Substitutions in a nanobody designed against a Streptomyces protease inhibitor I42 family protein

Target, protease inhibitor I42 family protein: MTREGPTSEVTAFGGSVVIQLPESPTTGYRWELEGENDRVHIASSTFEEIRHAERLAGGGGMRIVRLDVIGAEPLRLGFALRRQWDTEPIERRVVVVTFAD

Starting nanobody (both chains are numbered sequentially, without an antibody scheme): QVQLVESGGGLVQAGGSLRLSCAASGRTLDYYIIGWFRQAPGKEREIVGAIMFFVGITYYADSVRGRVTISRDYAQNTVYLQMNSLKPEDTAVYYCAADNGFAIGSRRPPSSFDYWGQGTQVTVSS

Structure prediction before any mutation:
């Protein structure tokens, strides 16, 4: 069953938005932006490991996605967490992007 | 479940510098966006800037760009606001706030922040 995760609402600046998503790549689960959308371009997607002296190191961290977005109407972006071989994601999250003047 | 405490406020002469701290307890800030806000007498609360705590990506309001820096100490679960070239117009109560959102753009409204500190007073004399 797919869990419905949180929704975040942000305003783009100069057409730019940054998304951070918890990920453990060694488990095979990866976040992906769902669907095709001419209004959205993924400028980069990088993984940053969480490292703390008081916490377990390795495996876990944040997927950092930088997006270029265009237009003026609110934009609803869905992200899905799944393994390559899964037909259904285990979690979905939504970002609602709004645009200033 | 996140408790935020600001410190480091005080009286400073115009042109001076001051560093504010926002210490968090209850949870680590790994998933949080931390914002600094200020409210001058008779004015509405306004954003100063924000940081994605984990990766250190920052945003600053145009009114303070170039004069402030937001940083964090990941091990101490603390965010800092360094203010330089202070002006009497910077006199305000400064607040830190935490937003459990996962996206940052050019700005985030105060209403998106779920947790707030009690504030620390900064007074800039001429």
């Amino acid at each position: 069953m797919t869990r419905e995760g949180p929704t975040s609402e942000v305003t783009a600046f100069g057409g730019s938005v940054v998304i951070q998503l918890p990920e453990s790549p060694t488990t095979g689960y990866r976040w992906e932006l769902e669907g095709e959308n001419d209004r959205v371009h993924i400028a980069s997607s990088t993984f940053e490991e969480i490292r703390h002296a008081e916490r377990l190191a390795g495996g876990g961290g944040m997927r950092i996605v930088r997006l270029d977005v265009i237009g003026a109407e609110p934009l609803r972006l869905g992200f899905a967490l799944r393994r390559q071989w899964d037909t259904e994601p285990i979690e979905r999250r939504v970002v609602v992007v709004t645009f200033a003047d | 479940q996140v408790q935020l405490v600001e410190s480091g406020g005080g009286l400073v002469q115009a042109g001076g510098s001051l560093r504010l701290s926002c210490a968090a307890s209850g949870r680590t800030l790994d998933y949080y966006i931390i914002g600094w806000f200020r409210q001058a007498p008779g004015k509405e609360r306004e954003i100063v800037g924000a940081i994605m705590f984990f990766v250190g990506i920052t945003y600053y309001a145009d009114s303070v760009r170039g004069r402030v820096t937001i940083s964090r100490d990941y091990a101490q679960n603390t965010v800092y606001l360094q203010m330089n070239s202070l002006k009497p117009e910077d006199t305000a109560v400064y607040y830190c706030a935490a937003d459990n959102g996962f996206a940052i753009g050019s700005r985030r409204p105060p209403s998106s922040f779920d947790y707030w500190g009690q504030g620390t007073q900064v007074t800039v004399s001429s």

All structures and binding effects described here are computed predictions, not experimental measurements.

Relative to the starting sequence, F54Y is predicted to leave the association with the target essentially unaltered. In the binder's CDR2, Phe54 rests against target Glu48, Glu49, Ile50 and Met62. Tyr54 adds hydrogen bonds to the target backbone from Glu49 to Arg51 but gives up the packing on Glu48 and Met62, changes that may offset each other. Phe54 is retained.

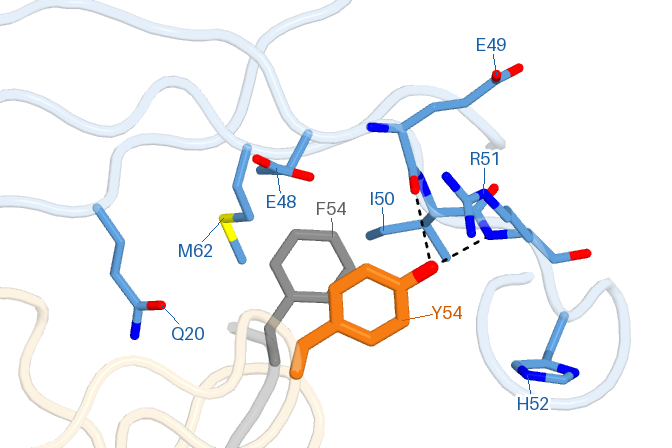
F54Y near target Glu48 to His52 and Met62, with the old side chain in gray, the new one in orange and target residues in blue. In every panel, a dashed line is a polar contact in that particular model; the discussion ignores those that don't recur across predictions.

Against the target, A103Q makes for a much worse predicted binder. Ala103, in CDR3, sits against target Val10 and Val95, whereas the glutamine candidate cannot be placed on the target with confidence. A long polar side chain probably suits this small nonpolar site poorly, and alanine stays.

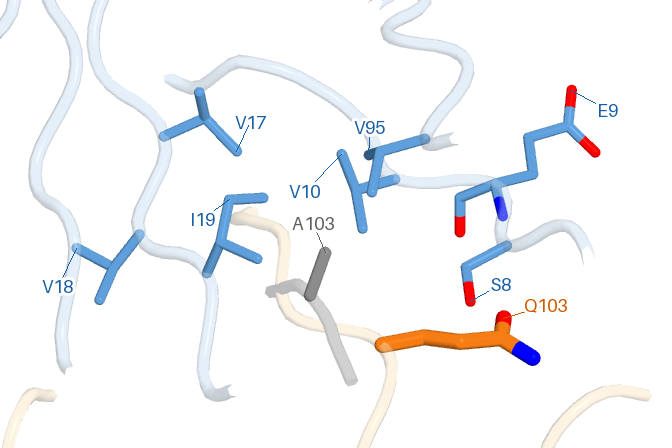
A103Q among target Val10, Val17, Val18, Ile19 and Val95.

Incorporating V55A and F102I together is predicted to boost affinity. In CDR2, Val55 packs against target Ile64, which Ala55 only grazes. In CDR3, Ile102 lacks the phenylalanine's reach to target Pro6, Thr7 and Ser8, but keeps its packing on Ile19, Leu21, Arg93 and Val95 and its backbone hydrogen bond with Gln20. The reduced contacts do not explain the gain, and neither substitution can be credited alone. This candidate becomes the parent sequence.

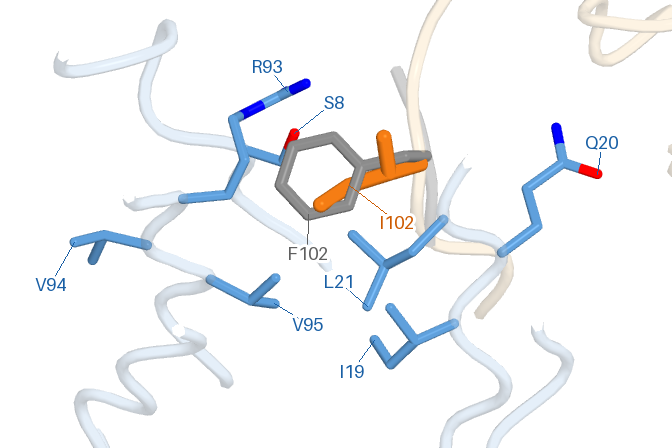
F102I beside target Ser8, Ile19, Gln20, Leu21, Arg93 and Val95.

Relative to the parent sequence, D30K greatly weakens the predicted association. Asp30, in CDR1, lies against target Ile50 and hydrogen-bonds to His52. Lys30 keeps only the Ile50 contact, and binder Thr28 also leaves His52. The lost bond is a likely cause, perhaps aggravated by a positive charge near a target segment containing Arg51 and Arg55. The substitution is dropped.

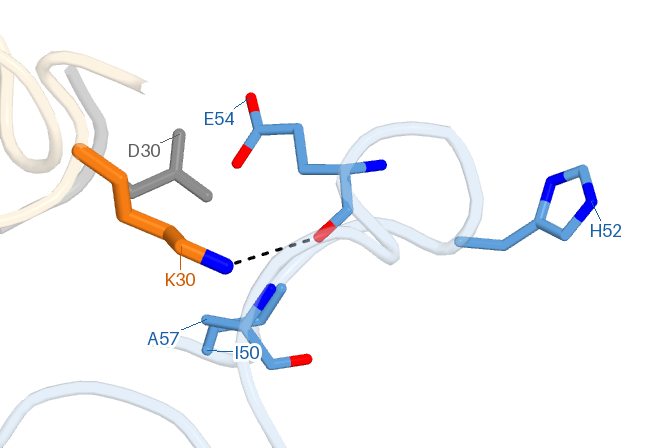
D30K near target Ile50, His52 and Glu54.

F54P makes for a much worse binder in the model. Phe54 covers target Glu48, Ile50 and Met62, and no reliable bound arrangement emerges with proline in its place. Proline removes the aromatic surface and restricts the backbone, either of which could unsettle CDR2. The parent sequence is kept.

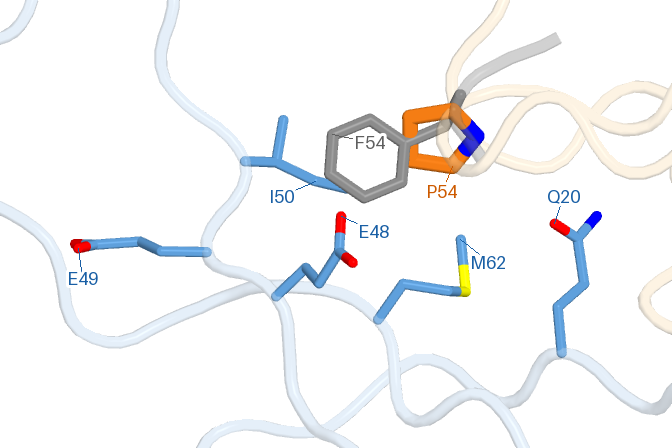
F54P laid onto the parent sequence's pose, with target Glu48, Glu49, Ile50 and Met62.

Incorporating D30Y and Y32R, both in CDR1, is expected to reduce affinity. Tyr30 packs on target Ile50 and Glu54 but lacks the aspartate's hydrogen bond to His52, while position 32 only brushes target Gln20 as either residue. Binder Thr28 and Tyr31 also lose their contacts with target His52 and Ile50, respectively. The missing bond echoes D30K, although the two substitutions cannot be separated. Neither is kept.

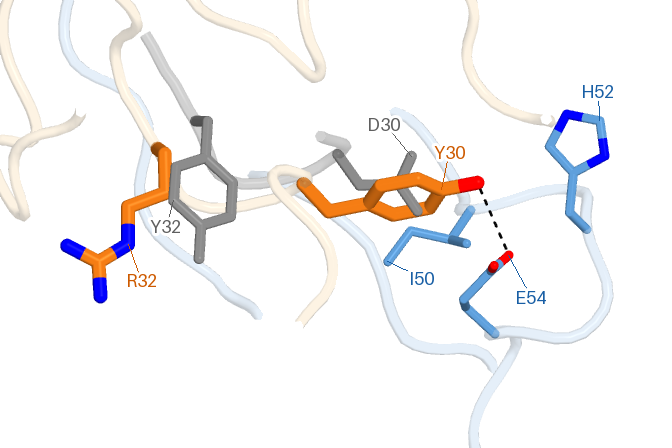
D30Y and Y32R, with target Ile50, His52 and Glu54.

Relative to the parent sequence, T28L does not appreciably alter the modelled association. This CDR1 position trades a contact with target His52 for one with Arg55, while binder framework residue Tyr74 picks up packing on His52. The exchange appears roughly even, and Thr28 remains.

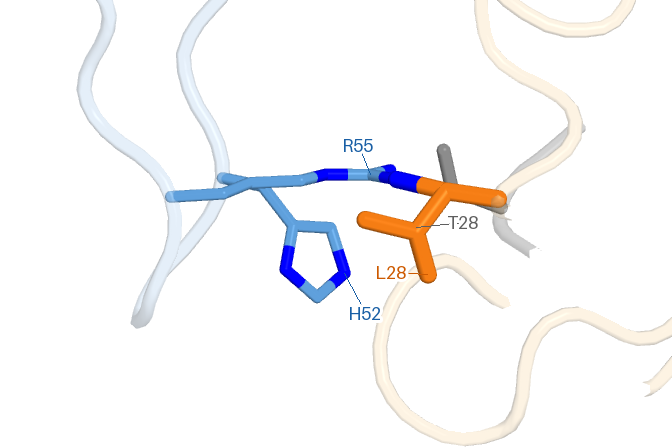
T28L beside target His52 and Arg55.

Against the target, I102M makes for an essentially unchanged predicted binder. The flexible methionine reaches target Pro6, Thr7 and Ser8 and loses Ile19, while preserving the packing on Leu21, Arg93 and Val95 and the backbone bond with Gln20. This site seems to accept hydrophobic side chains of different shapes. Ile102 is retained.

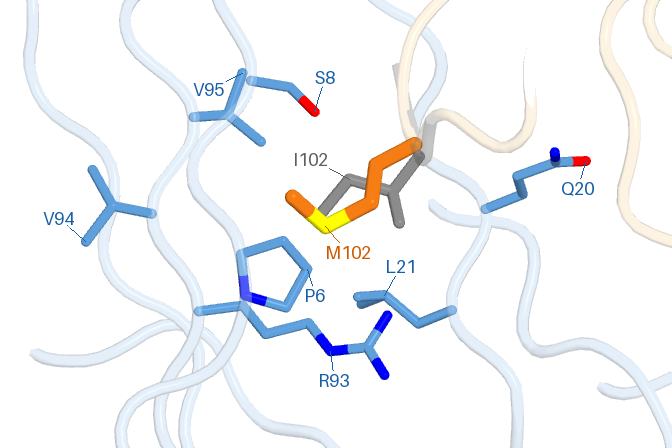
I102M among target Pro6, Ser8, Gln20, Leu21, Arg93 and Val95.

Incorporating S106T is not expected to alter affinity noticeably. Serine and threonine at this CDR3 position make the same backbone-to-backbone hydrogen bond with target Thr11, and the added methyl group finds no partner. The parent sequence stands.

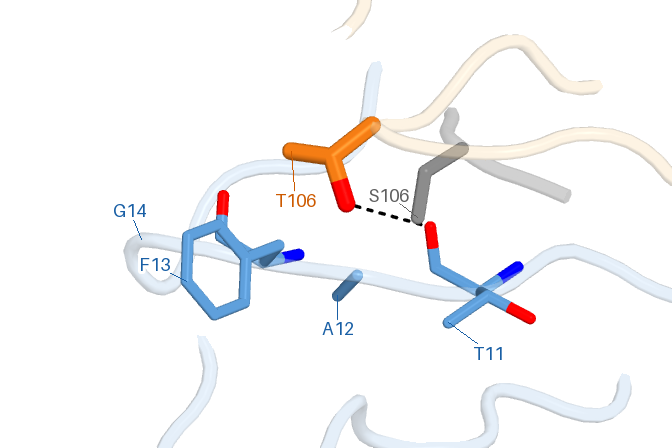
S106T alongside target Thr11, Ala12 and Phe13.

Relative to the parent sequence, I104L strengthens the predicted association. Leu104, in CDR3, keeps the backbone hydrogen bond with target Val18 but loses the isoleucine's packing on it. Farther along the loop, binder Ser106 gains a hydrogen bond to the backbone of target Ala12, and binder Arg107 settles against target Thr11. Moving the side-chain branch away from the backbone may let CDR3 lie more comfortably along the target. I104L is carried forward.

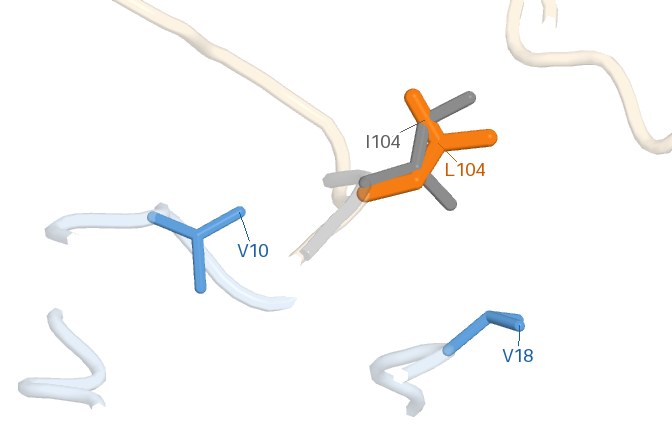
I104L near target Val10 and Val18.

Against the target, S106G makes for a much better predicted binder. In the current parent sequence, Ser106 hydrogen-bonds to the backbone of target Thr11 and Ala12 and touches Phe13. Gly106 keeps only the backbone-to-backbone bond with Thr11, and binder Ala103 and Arg107 lose their packing on target Val95 and Thr11, respectively. These losses do not account for the improvement. One possibility is that glycine permits a loop conformation that is strained with serine or threonine. This candidate is the new parent sequence.

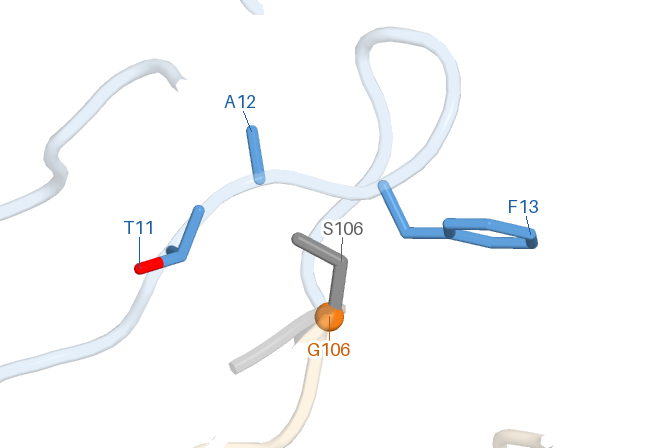
S106G alongside target Thr11, Ala12 and Phe13.

Incorporating Y31E and L104I is predicted to reduce affinity sharply. In CDR1, Tyr31 packs on target Pro22, Ile50 and Met62, and Glu31 loses Ile50. Ile104 keeps the backbone bond with target Val18. Elsewhere, binder Ile102 gains a hydrogen bond with target Ser8, and binder Ala55 parts from target Ile64. Either a charge on a nonpolar patch or the reversal of the favorable I104L could be responsible, and both substitutions are discarded.

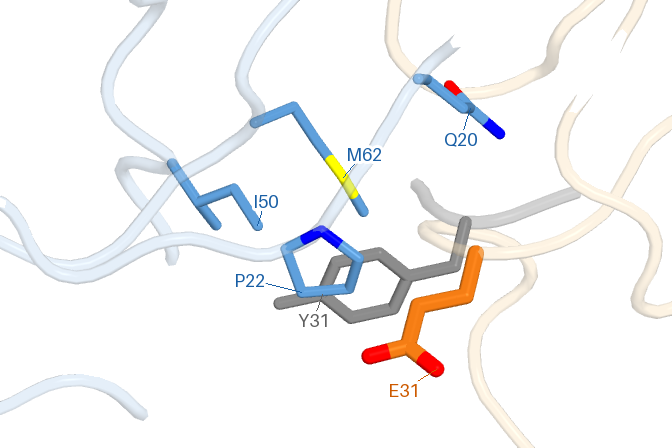
Y31E near target Gln20, Pro22, Ile50 and Met62.

Relative to the parent sequence, D30G weakens the computed association. Asp30 packs on target Ile50 and His52 and hydrogen-bonds to the latter, whereas glycine makes no lasting contact. A new hydrogen bond between binder Tyr31 and target Gln20 does not make up the difference. Every candidate replacing Asp30 has lost the His52 bond and fared worse, which suggests that the bond matters. Asp30 stays.

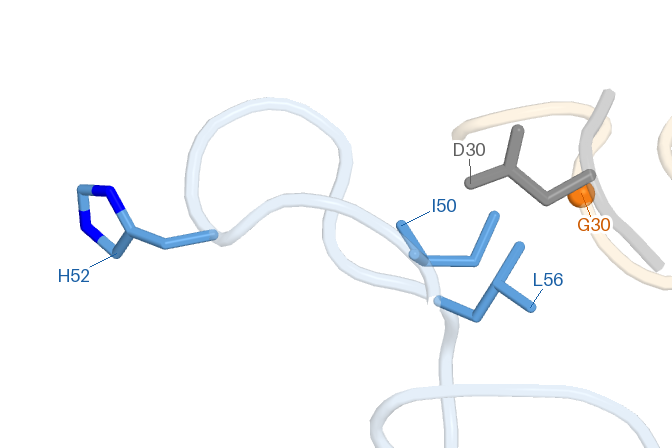
D30G near target Ile50, His52 and Leu56.

Y59F makes for a worse predicted binder against the target. Both rings at this CDR2 position pack on target Phe13, so the contacts do not explain the decline. The tyrosine hydroxyl may help through solvation or the binder's own structure, and Tyr59 is kept.

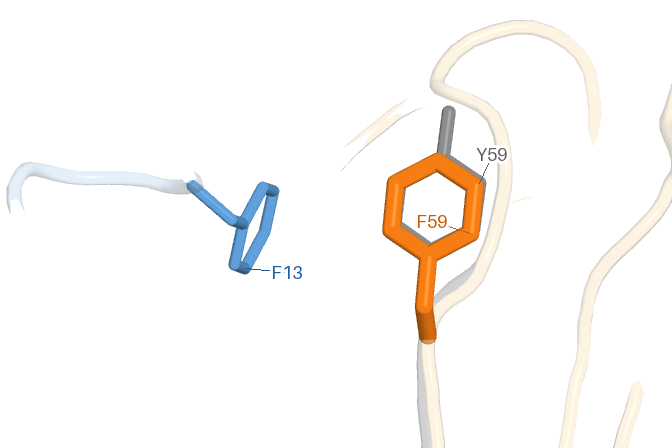
Y59F beside target Phe13.

Incorporating Y31E and I102F is predicted to leave affinity about the same. Of the tyrosine's target partners, Glu31 retains only Met62. Phe102 keeps the isoleucine's contacts, extends to target Pro6, Thr7 and Ser8, and adds a hydrogen bond with Ser8. Binder Asp30 and Arg108 also gain hydrogen bonds with target Gln20 and Glu9, respectively. Glu31 is therefore tolerated in this setting, which points toward L104I in the earlier decline, unless Phe102 is compensating here. The parent sequence is unchanged.

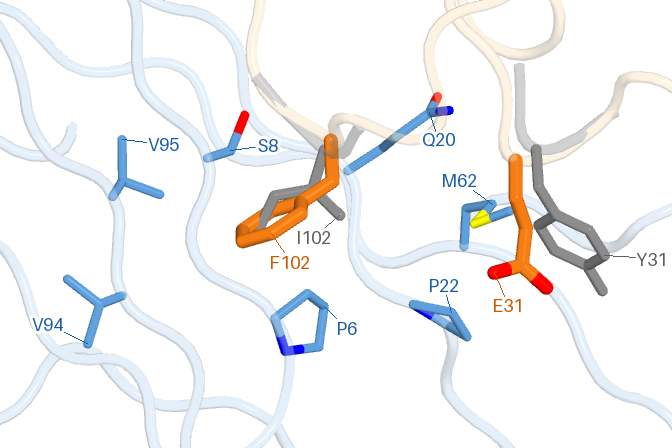
I102F and Y31E, with target Pro6, Ser8, Gln20, Pro22, Met62 and Val95.

Relative to the parent sequence, I102F alone does not appreciably alter the predicted association. The ring again reaches target Pro6, Thr7 and Ser8, and binder Arg108 again bonds to the backbone of target Glu9, without a net benefit. This suggests that Y31E costs little beside Phe102. It also hints that V55A contributed to the earlier paired gain, although that substitution is never tested alone. Ile102 is retained.

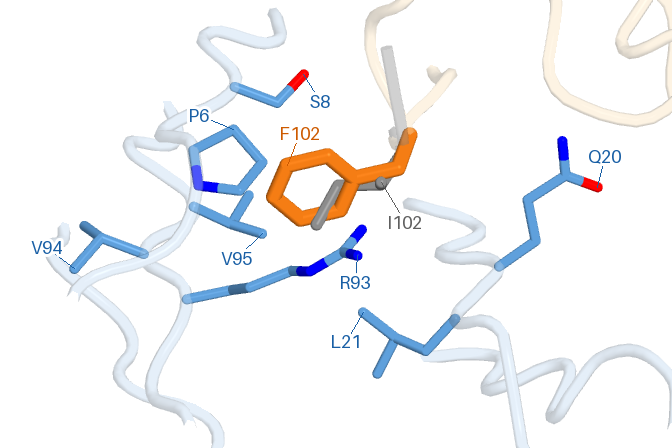
I102F among target Pro6, Ser8, Gln20, Leu21, Arg93 and Val95.

The best design carries V55A, F102I, I104L and S106G. It has a confidently modelled interface and is predicted to bind far better than the starting nanobody.

Final sequence: QVQLVESGGGLVQAGGSLRLSCAASGRTLDYYIIGWFRQAPGKEREIVGAIMFFAGITYYADSVRGRVTISRDYAQNTVYLQMNSLKPEDTAVYYCAADNGIALGGRRPPSSFDYWGQGTQVTVSS

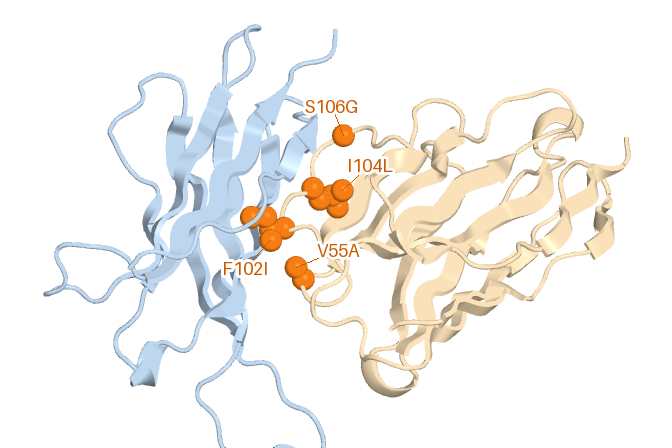
The final complex, with the target in pale blue, the binder in pale orange and the side chains that differ from the start as orange spheres.

For this target, the predictions favor a CDR3 that pairs its backbone with the target's strands, joining binder positions 102, 104 and 106 to target Gln20, Val18 and Thr11, respectively. Position 102 suits a sizeable hydrophobic side chain against target Leu21, Arg93 and Val95, with isoleucine, methionine and phenylalanine performing similarly. The model prefers a small alanine at 103 against target Val10, leucine over isoleucine at 104, and glycine at 106.

Outside CDR3, the predictions favor binder Asp30 bonded to target His52, an aromatic ring at 54 over target Ile50, and Tyr59 on target Phe13. Alanine suffices at 55, and positions 28 and 31 appear more tolerant, the latter only shown alongside Phe102. The changes to avoid are glutamine at 103, proline at 54, removal of the Tyr59 hydroxyl and replacement of Asp30, especially by lysine. Additional contacts alone are a poor guide to predicted affinity here, since the improvements come with smaller or reshaped side chains.